# Mutating a minibinder against an Achromobacter type III secretion protein

The surface this binder covers is mostly β-sheet, with nonpolar side chains on its face and charged loops around its rim. It belongs to a type III secretion protein from Achromobacter. The 63-residue minibinder lays its first strand along the sheet's edge and its second helix across the face.

Target sequence: MSISLPAKLTTVAQALGRDGTLFDEQGAGALLVDGTTLLLQYFVEGDTQVLVLAADLGAVAPEARARIYPMMLAGNTSWSSVAGGALALDDTRHHAMLMLRLDLAELGSEALEGRIHAFGDAAVNWRARLELPRDDGAAPPAAQPEQAAFTPANFA

Starting binder: MRVFLDGRRGRVRFEDDEGRWYEVEAETPEEVYEKVREIRPESAEKVLSIVQFMMRFRELMSR

Predicted structure:
Amino acid sequence: MSISLPAKLTTVAQALGRDGTLFDEQGAGALLVDGTTLLLQYFVEGDTQVLVLAADLGAVAPEARARIYPMMLAGNTSWSSVAGGALALDDTRHHAMLMLRLDLAELGSEALEGRIHAFGDAAVNWRARLELPRDDGAAPPAAQPEQAAFTPANFA
Amino acid sequence: MRVFLDGRRGRVRFEDDEGRWYEVEAETPEEVYEKVREIRPESAEKVLSIVQFMMRFRELMSR
Repeated sequence: MSISLPAKLTTVAQALGRDGTLFDEQGAGALLVDGTTLLLQYFVEGDTQVLVLAADLGAVAPEARARIYPMMLAGNTSWSSVAGGALALDDTRHHAMLMLRLDLAELGSEALEGRIHAFGDAAVNWRARLELPRDDGAAPPAAQPEQAAFTPANFA
Repeated sequence: MRVFLDGRRGRVRFEDDEGRWYEVEAETPEEVYEKVREIRPESAEKVLSIVQFMMRFRELMSR
């Protein structure tokens, strides 16, 4: 019935969620971040504790597909622009998506929180770059090339 | 805004822009829209969009 969340997900949920609630009893949750819908889904696959992140970047109109789909393919060559994930297509609804699979054994809580923030930023930036409408109705922000910055002190 | 689905009881819980929580009984996206519109009309389109994506994502993950 209910999924038992690993402690690092509980810690991250407390850091990211108002009231500390980010996952339901099925290990899932959705939130609207800066006009973009983000999904989180925890599950166990064999021995691996997995967190999947997904972002709905919006519907791609038929007349825009010849412009947008090559941009998405090219974007997948830049690992930082997709936060280590992949730009993808919901081929039934023709929505652009960003997806990322994380192996929780490889990440501490602080690193996991950082990956989730970077994923959210990447999704918002890609929605803007592809010129797709926001989920909250606000005007799209201008595209922001290279928003993520490395802090030199973090690379010693 | 956060949204949770509880498929066992056909329950959708959502948070409005002020952090208040609401709950509706609905099993389809169309029911979600109608029920949310009755109690919090300014949230209805956002909740519908999120629920459609959540349900589509579940289909993709089950293949």

All structures and binding effects here come from computation, not from experiment. Each variant is made from, and compared with, the best design so far, called the template. Mutated residues always belong to the binder.

## Met54→Tyr

Met54, in the second helix, packs against the target's Ala30 and Leu39. With tyrosine, predicted affinity decreases. The variant cannot be placed reliably on the target, perhaps because a rigid ring fits poorly where a flexible chain lay.

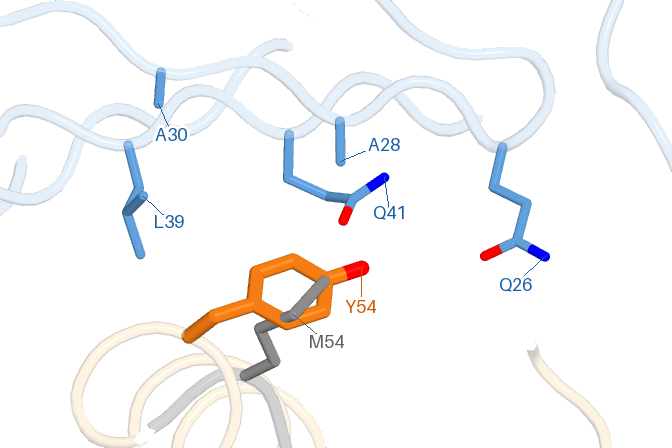
Met54→Tyr near target Ala30, Leu39 and Gln41, with the old side chain gray, the new one orange and target residues blue. Here and below, any dashes link polar atoms that lie close in one sampled model; the text counts only contacts that most of the models share.

## Ile50→Ser/Phe53→Asp

In the same helix, Ile50 touches target Thr37, while Phe53 spreads over Thr37, Leu39, Ala54, Ala55, Asp56 and Met97. The variant scores far below the template and has no dependable binding mode. Lost hydrophobic packing and a new charge near target Asp56 are plausible causes, though the two mutations cannot be separated.

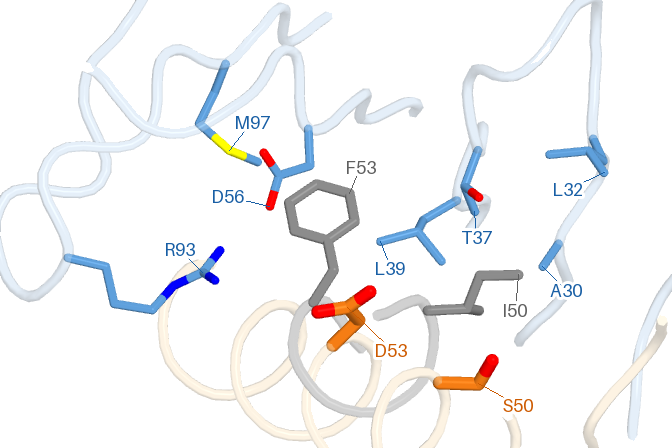
Ile50→Ser/Phe53→Asp with target Thr37, Leu39, Asp56 and Met97.

## Phe4→His/Ile50→Val

Phe4, on the first strand, lies against the target's Thr21–Asp24 loop and Gly29, and Ile50 meets Thr37. This pair underperforms in silico. Val50 still reaches Thr37, while His4 touches Asp24 and hydrogen-bonds to the Thr21 backbone. The binder's Met1 and Val3 lose their backbone hydrogen bonds to target Leu32 and Ala30, suggesting that one or both mutations loosen the strand pairing.

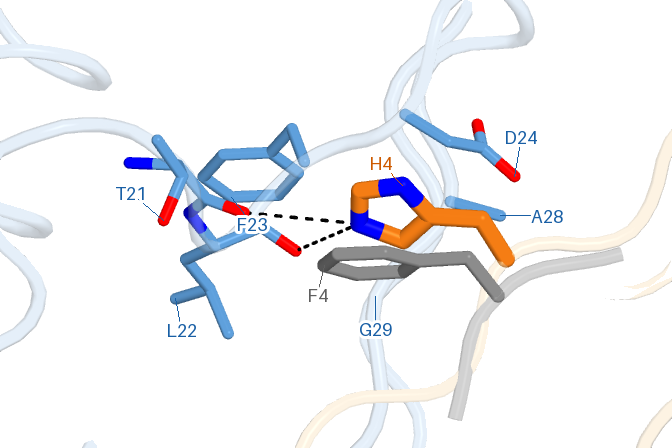
Phe4→His beside target Thr21 to Asp24 and Gly29.

## Met54→Leu

Leucine replaces the methionine that spans target Ala30 and Leu39. The change is predicted to be deleterious. Leu54 retains only Leu39, and a new salt bridge from binder Arg58 to target Asp24 does not compensate. Given the tyrosine result, methionine's slender, unbranched shape seems to matter.

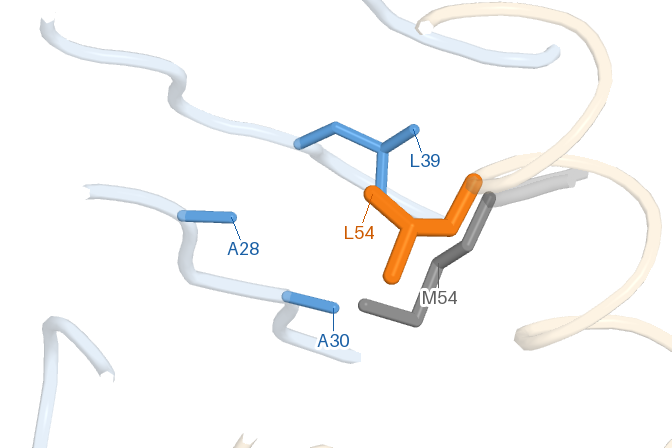
Met54→Leu with target Ala28, Ala30 and Leu39.

## Phe53→Leu

Here only Phe53 changes, at its seat among target Leu39, Ala54, Met97 and their neighbors. Predicted affinity decreases sharply, and the position of the binder becomes uncertain. Leucine is also hydrophobic, so this site probably needs the breadth of a ring.

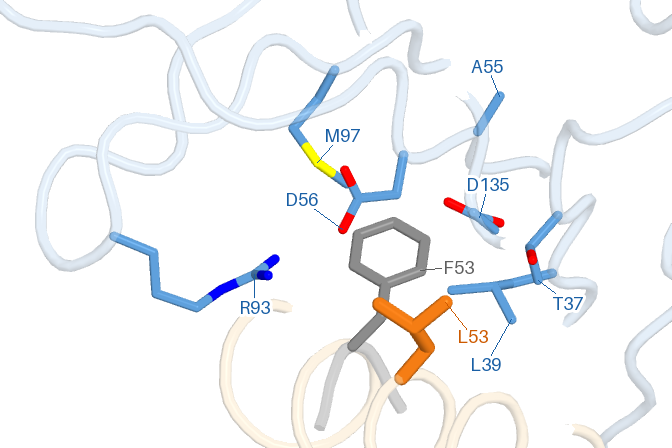
Phe53→Leu with target Thr37, Leu39, Ala55, Asp56 and Met97.

## Leu5→Ile/Met61→His

Leu5, on the first strand, only grazes target Asp24, while Met61, near the helix's end, rests on target Phe43. The variant comes out far behind in the prediction, with no trustworthy placement. A polar histidine may suit that nonpolar contact poorly, but the isoleucine could also be responsible.

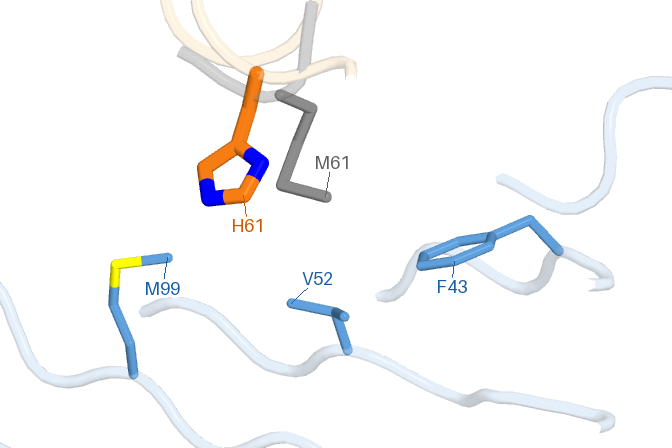
Met61→His, overlaid on the earlier design's pose, with target Phe43, Val52 and Met99.

## Val3→Ile

Val3 pairs with target Ala30 through its backbone. Isoleucine scores below the template and leaves the binding mode unresolved. Its backbone could make the same bond, so the extra methyl group may crowd the pairing.

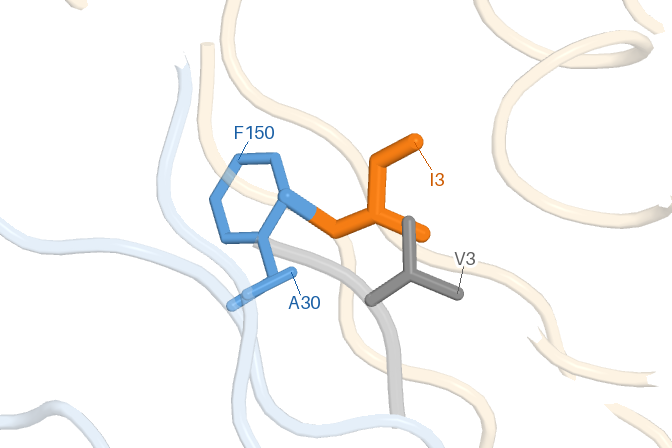
Val3→Ile near target Ala30 and Phe150.

## Trp21→Ser

The binder's Trp21, on its third strand, makes only glancing contact with target Asp19 and Thr21. Serine is predicted to be strongly deleterious, and no convincing complex emerges. Such light contacts do not explain this, but the ring may support the binder's own structure.

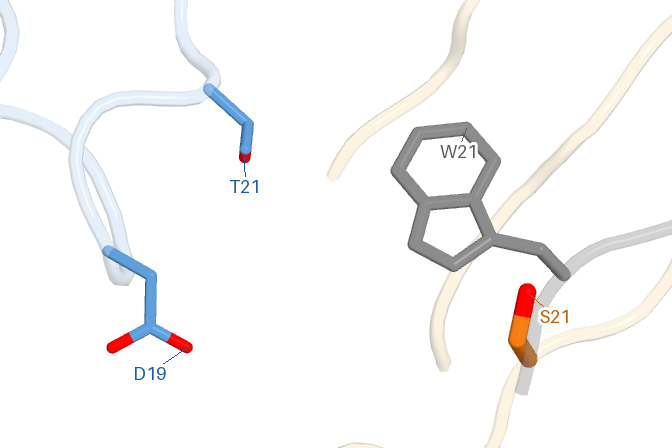
Trp21→Ser near target Asp19 and Thr21.

## Glu15→Trp

Glu15, on the second strand, forms a salt bridge with target Arg18. The tryptophan variant underperforms badly in silico and cannot be positioned with confidence. Tryptophan is bulky and uncharged, and the glutamate may have been easing repulsion between Arg18 and the binder's nearby Arg2.

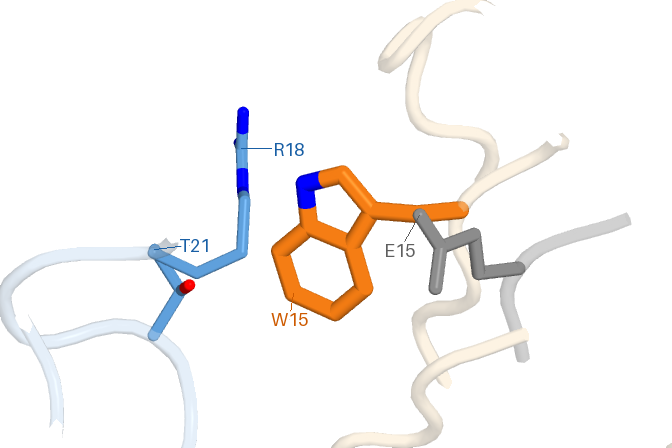
Glu15→Trp near target Arg18 and Thr21.

## Phe4→Ile

Isoleucine replaces the ring that covers the target's Thr21–Asp24 loop and Gly29. This variant comes out behind in the prediction. Ile4 reaches only Asp24, suggesting that a short, branched chain cannot cover the patch.

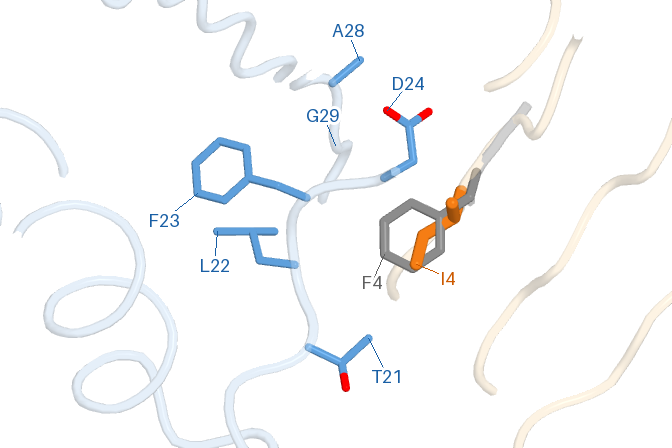
Phe4→Ile beside target Thr21 to Asp24 and Gly29.

## Arg2→Ser/Val3→Ser

Arg2 forms a salt bridge with target Asp19 and hydrogen-bonds to Thr21, while Val3 pairs with Ala30. With both turned to serine, predicted affinity decreases steeply and no reliable pose remains. Serine lacks arginine's reach and charge and favors strands less than valine, so either mutation could contribute.

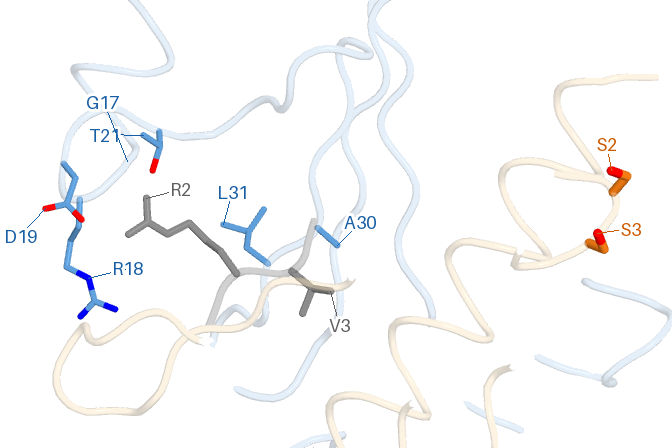
Arg2→Ser/Val3→Ser, overlaid on the earlier design's pose, with target Arg18, Asp19, Thr21 and Ala30.

## Leu5→Phe

Leu5 just brushes target Asp24. Phenylalanine outperforms it in silico, and this variant becomes the template. Phe5 is equally peripheral, but binder Arg13 gains a salt bridge to target Glu25, while binder Arg56 stops packing against target Arg93. The benefit is probably indirect, perhaps through packing within the binder.

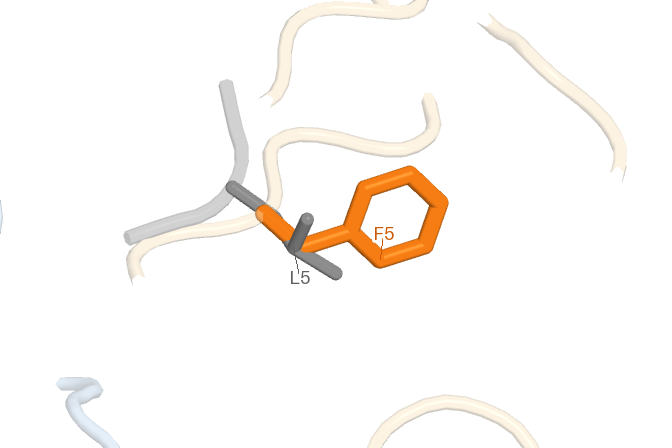
Leu5→Phe, with no target residue near enough to draw.

## Phe4→Tyr

This mutation adds a hydroxyl to the ring lying on the target's Thr21–Asp24 loop and Gly29. It scores far below the new template, and the complex is no longer well defined. The site may have neither room nor a partner for the hydroxyl.

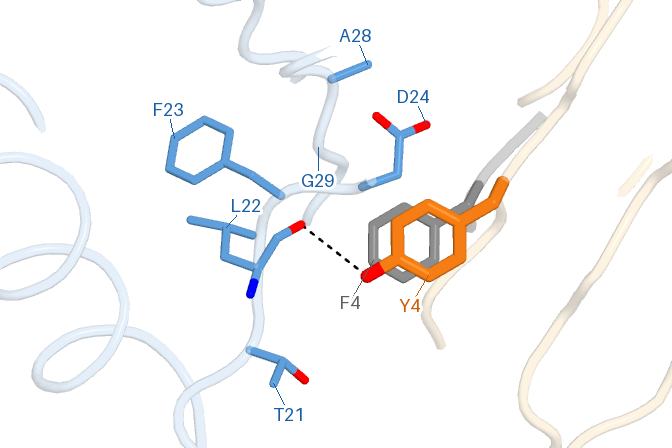
Phe4→Tyr beside target Thr21 to Asp24 and Gly29.

## Arg58→Trp/Leu60→Met

Late in the second helix, Arg58 hardly reaches target Ala28, and Leu60 packs against target Met97. Predicted affinity increases, and both mutations join Phe5 in the template. Trp58 hydrogen-bonds to target Gln41, as its ring NH allows, and Met60 keeps the Met97 contact. The new bond is a plausible contributor, but neither mutation is tested alone.

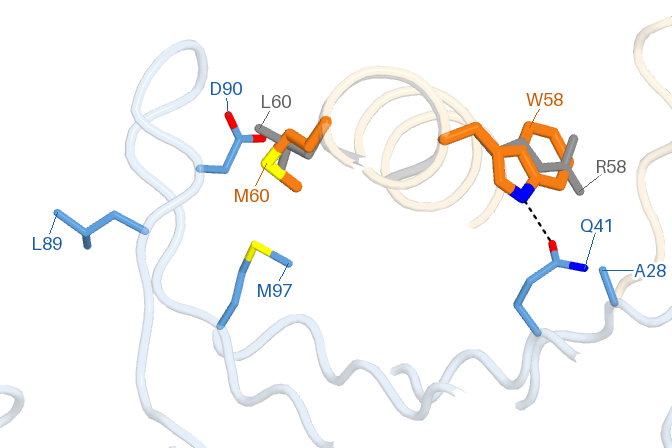
Arg58→Trp/Leu60→Met with target Ala28, Gln41 and Met97.

## Lys46→Asp

Lys46, earlier in that helix, lies against target Asp136. Reversing its charge is predicted to be neutral, so the template keeps lysine. Asp46 sits near the like charge of Asp136 but packs on target Leu32, and binder Arg2 picks up target Leu31. These effects may cancel, or the position may matter little.

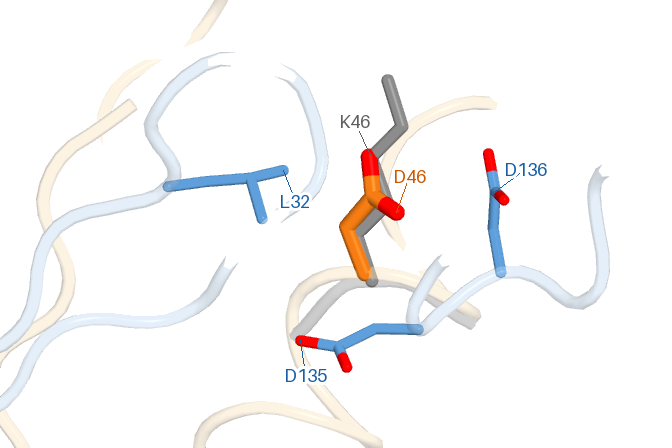
Lys46→Asp with target Leu32, Asp135 and Asp136.

## Arg13→Gln

Arg13, on the second strand, makes the salt bridge to target Glu25 that appeared with Phe5. Glutamine comes out far behind in the prediction. It holds no lasting target contact, and binder Phe4 slips off Gly29, suggesting that the charge pair helps seat the neighboring strand.

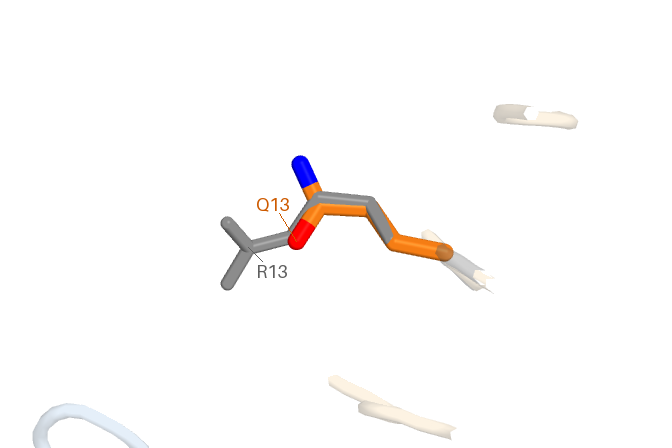
Arg13→Gln, with the old binder overlaid on the new pose and no target residue near enough to draw.

## Phe4→Thr

Threonine takes the place of the ring on the target's Thr21–Asp24 loop and Gly29. The mutation is predicted to be highly deleterious. Thr4 touches only Asp24, binder Arg2 loses its links to Asp19 and the Thr21 backbone, and Arg13 loses Glu25. Phe4 thus appears to hold the surrounding polar contacts in place.

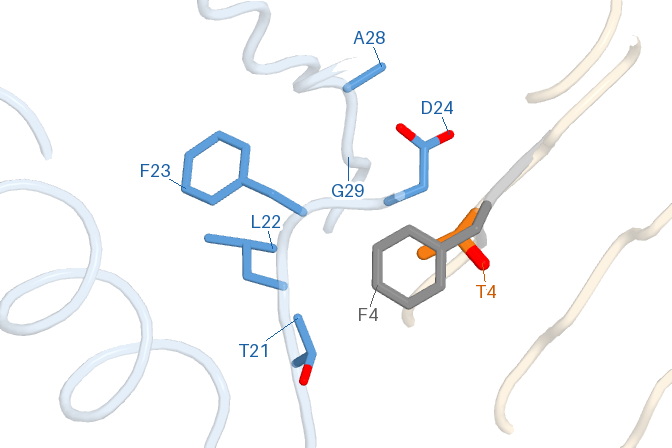
Phe4→Thr beside target Thr21 to Asp24 and Gly29.

## Arg2→Tyr

In the template, Arg2 engages target Asp19 and the Thr21 backbone. The tyrosine variant underperforms in silico. Tyr2 hydrogen-bonds to the target's Leu16 backbone and packs on Gly17, Arg18, Leu22 and Leu31, while binder Glu15 and Trp21 also settle against Arg18. This wider contact apparently cannot replace arginine's salt bridge and hydrogen bond.

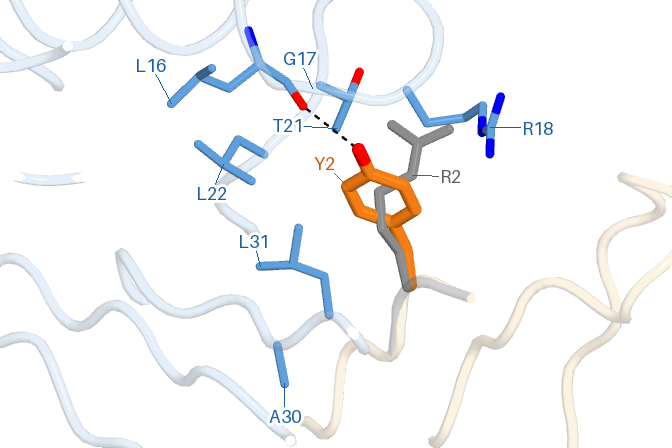
Arg2→Tyr with target Leu16, Gly17, Arg18, Thr21, Leu22 and Leu31.

## Phe5→Arg

Phe5 only skims target Asp24. Arginine scores far below the template. It forms no salt bridge with Asp24, and the binder's Phe57 and Trp58 both lose target Gln41. These losses along the helix fit the idea that position 5 helps set the binder's shape.

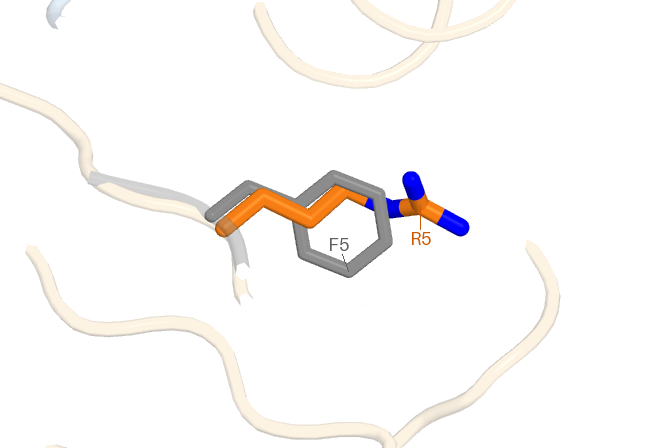
Phe5→Arg, with no target residue near enough to draw.

## The resulting design

The best design carries Leu5→Phe/Arg58→Trp/Leu60→Met. It scores far above the starting binder, and its interface is predicted with confidence.

Final binder: MRVFFDGRRGRVRFEDDEGRWYEVEAETPEEVYEKVREIRPESAEKVLSIVQFMMRFWEMMSR

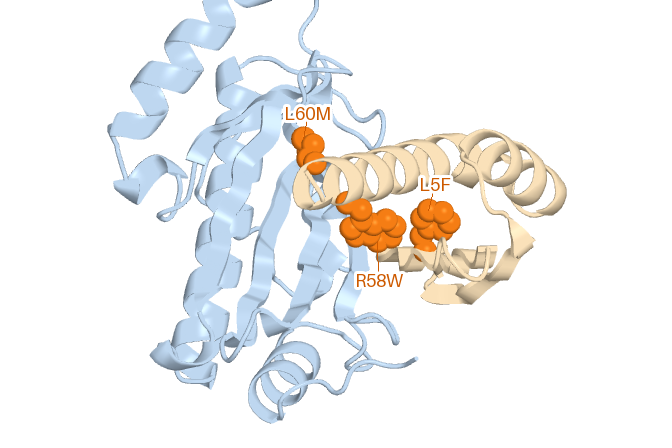
The final complex, with the target pale blue, the binder pale orange and side chains that differ from the start as orange spheres.

## What the predictions favor

Along the sheet's edge, the predictions favor a strand that pairs with target Leu32 and Ala30 through binder Met1 and Val3. Position 4 wants phenylalanine against the target's Thr21–Asp24 loop, with smaller residues and tyrosine all falling short. Around the rim they favor complementary charges: binder Arg2 for target Asp19, Arg13 for Glu25 and probably Glu15 for Arg18. Binder Arg11 also pairs with Glu25, and Arg56 with Asp90 and Asp91, though neither is tested.

On the sheet's face, the favored helix offers a broad ring at position 53 for target Leu39 and Met97, and a flexible methionine at 54 for Ala30 and Leu39. The untested Phe57 extends this packing to target Val52 and Met99. Trp58, bonded to target Gln41, and Met60, against Met97, are favored as a pair.

The changes to avoid are shrinking the interface rings, enlarging Val3, removing the charges at positions 2, 13 and 15, and stripping the aromatic rings from positions 5 and 21, which seem to matter despite scarcely meeting the target. Only position 46 accepts a change without a predicted gain or cost.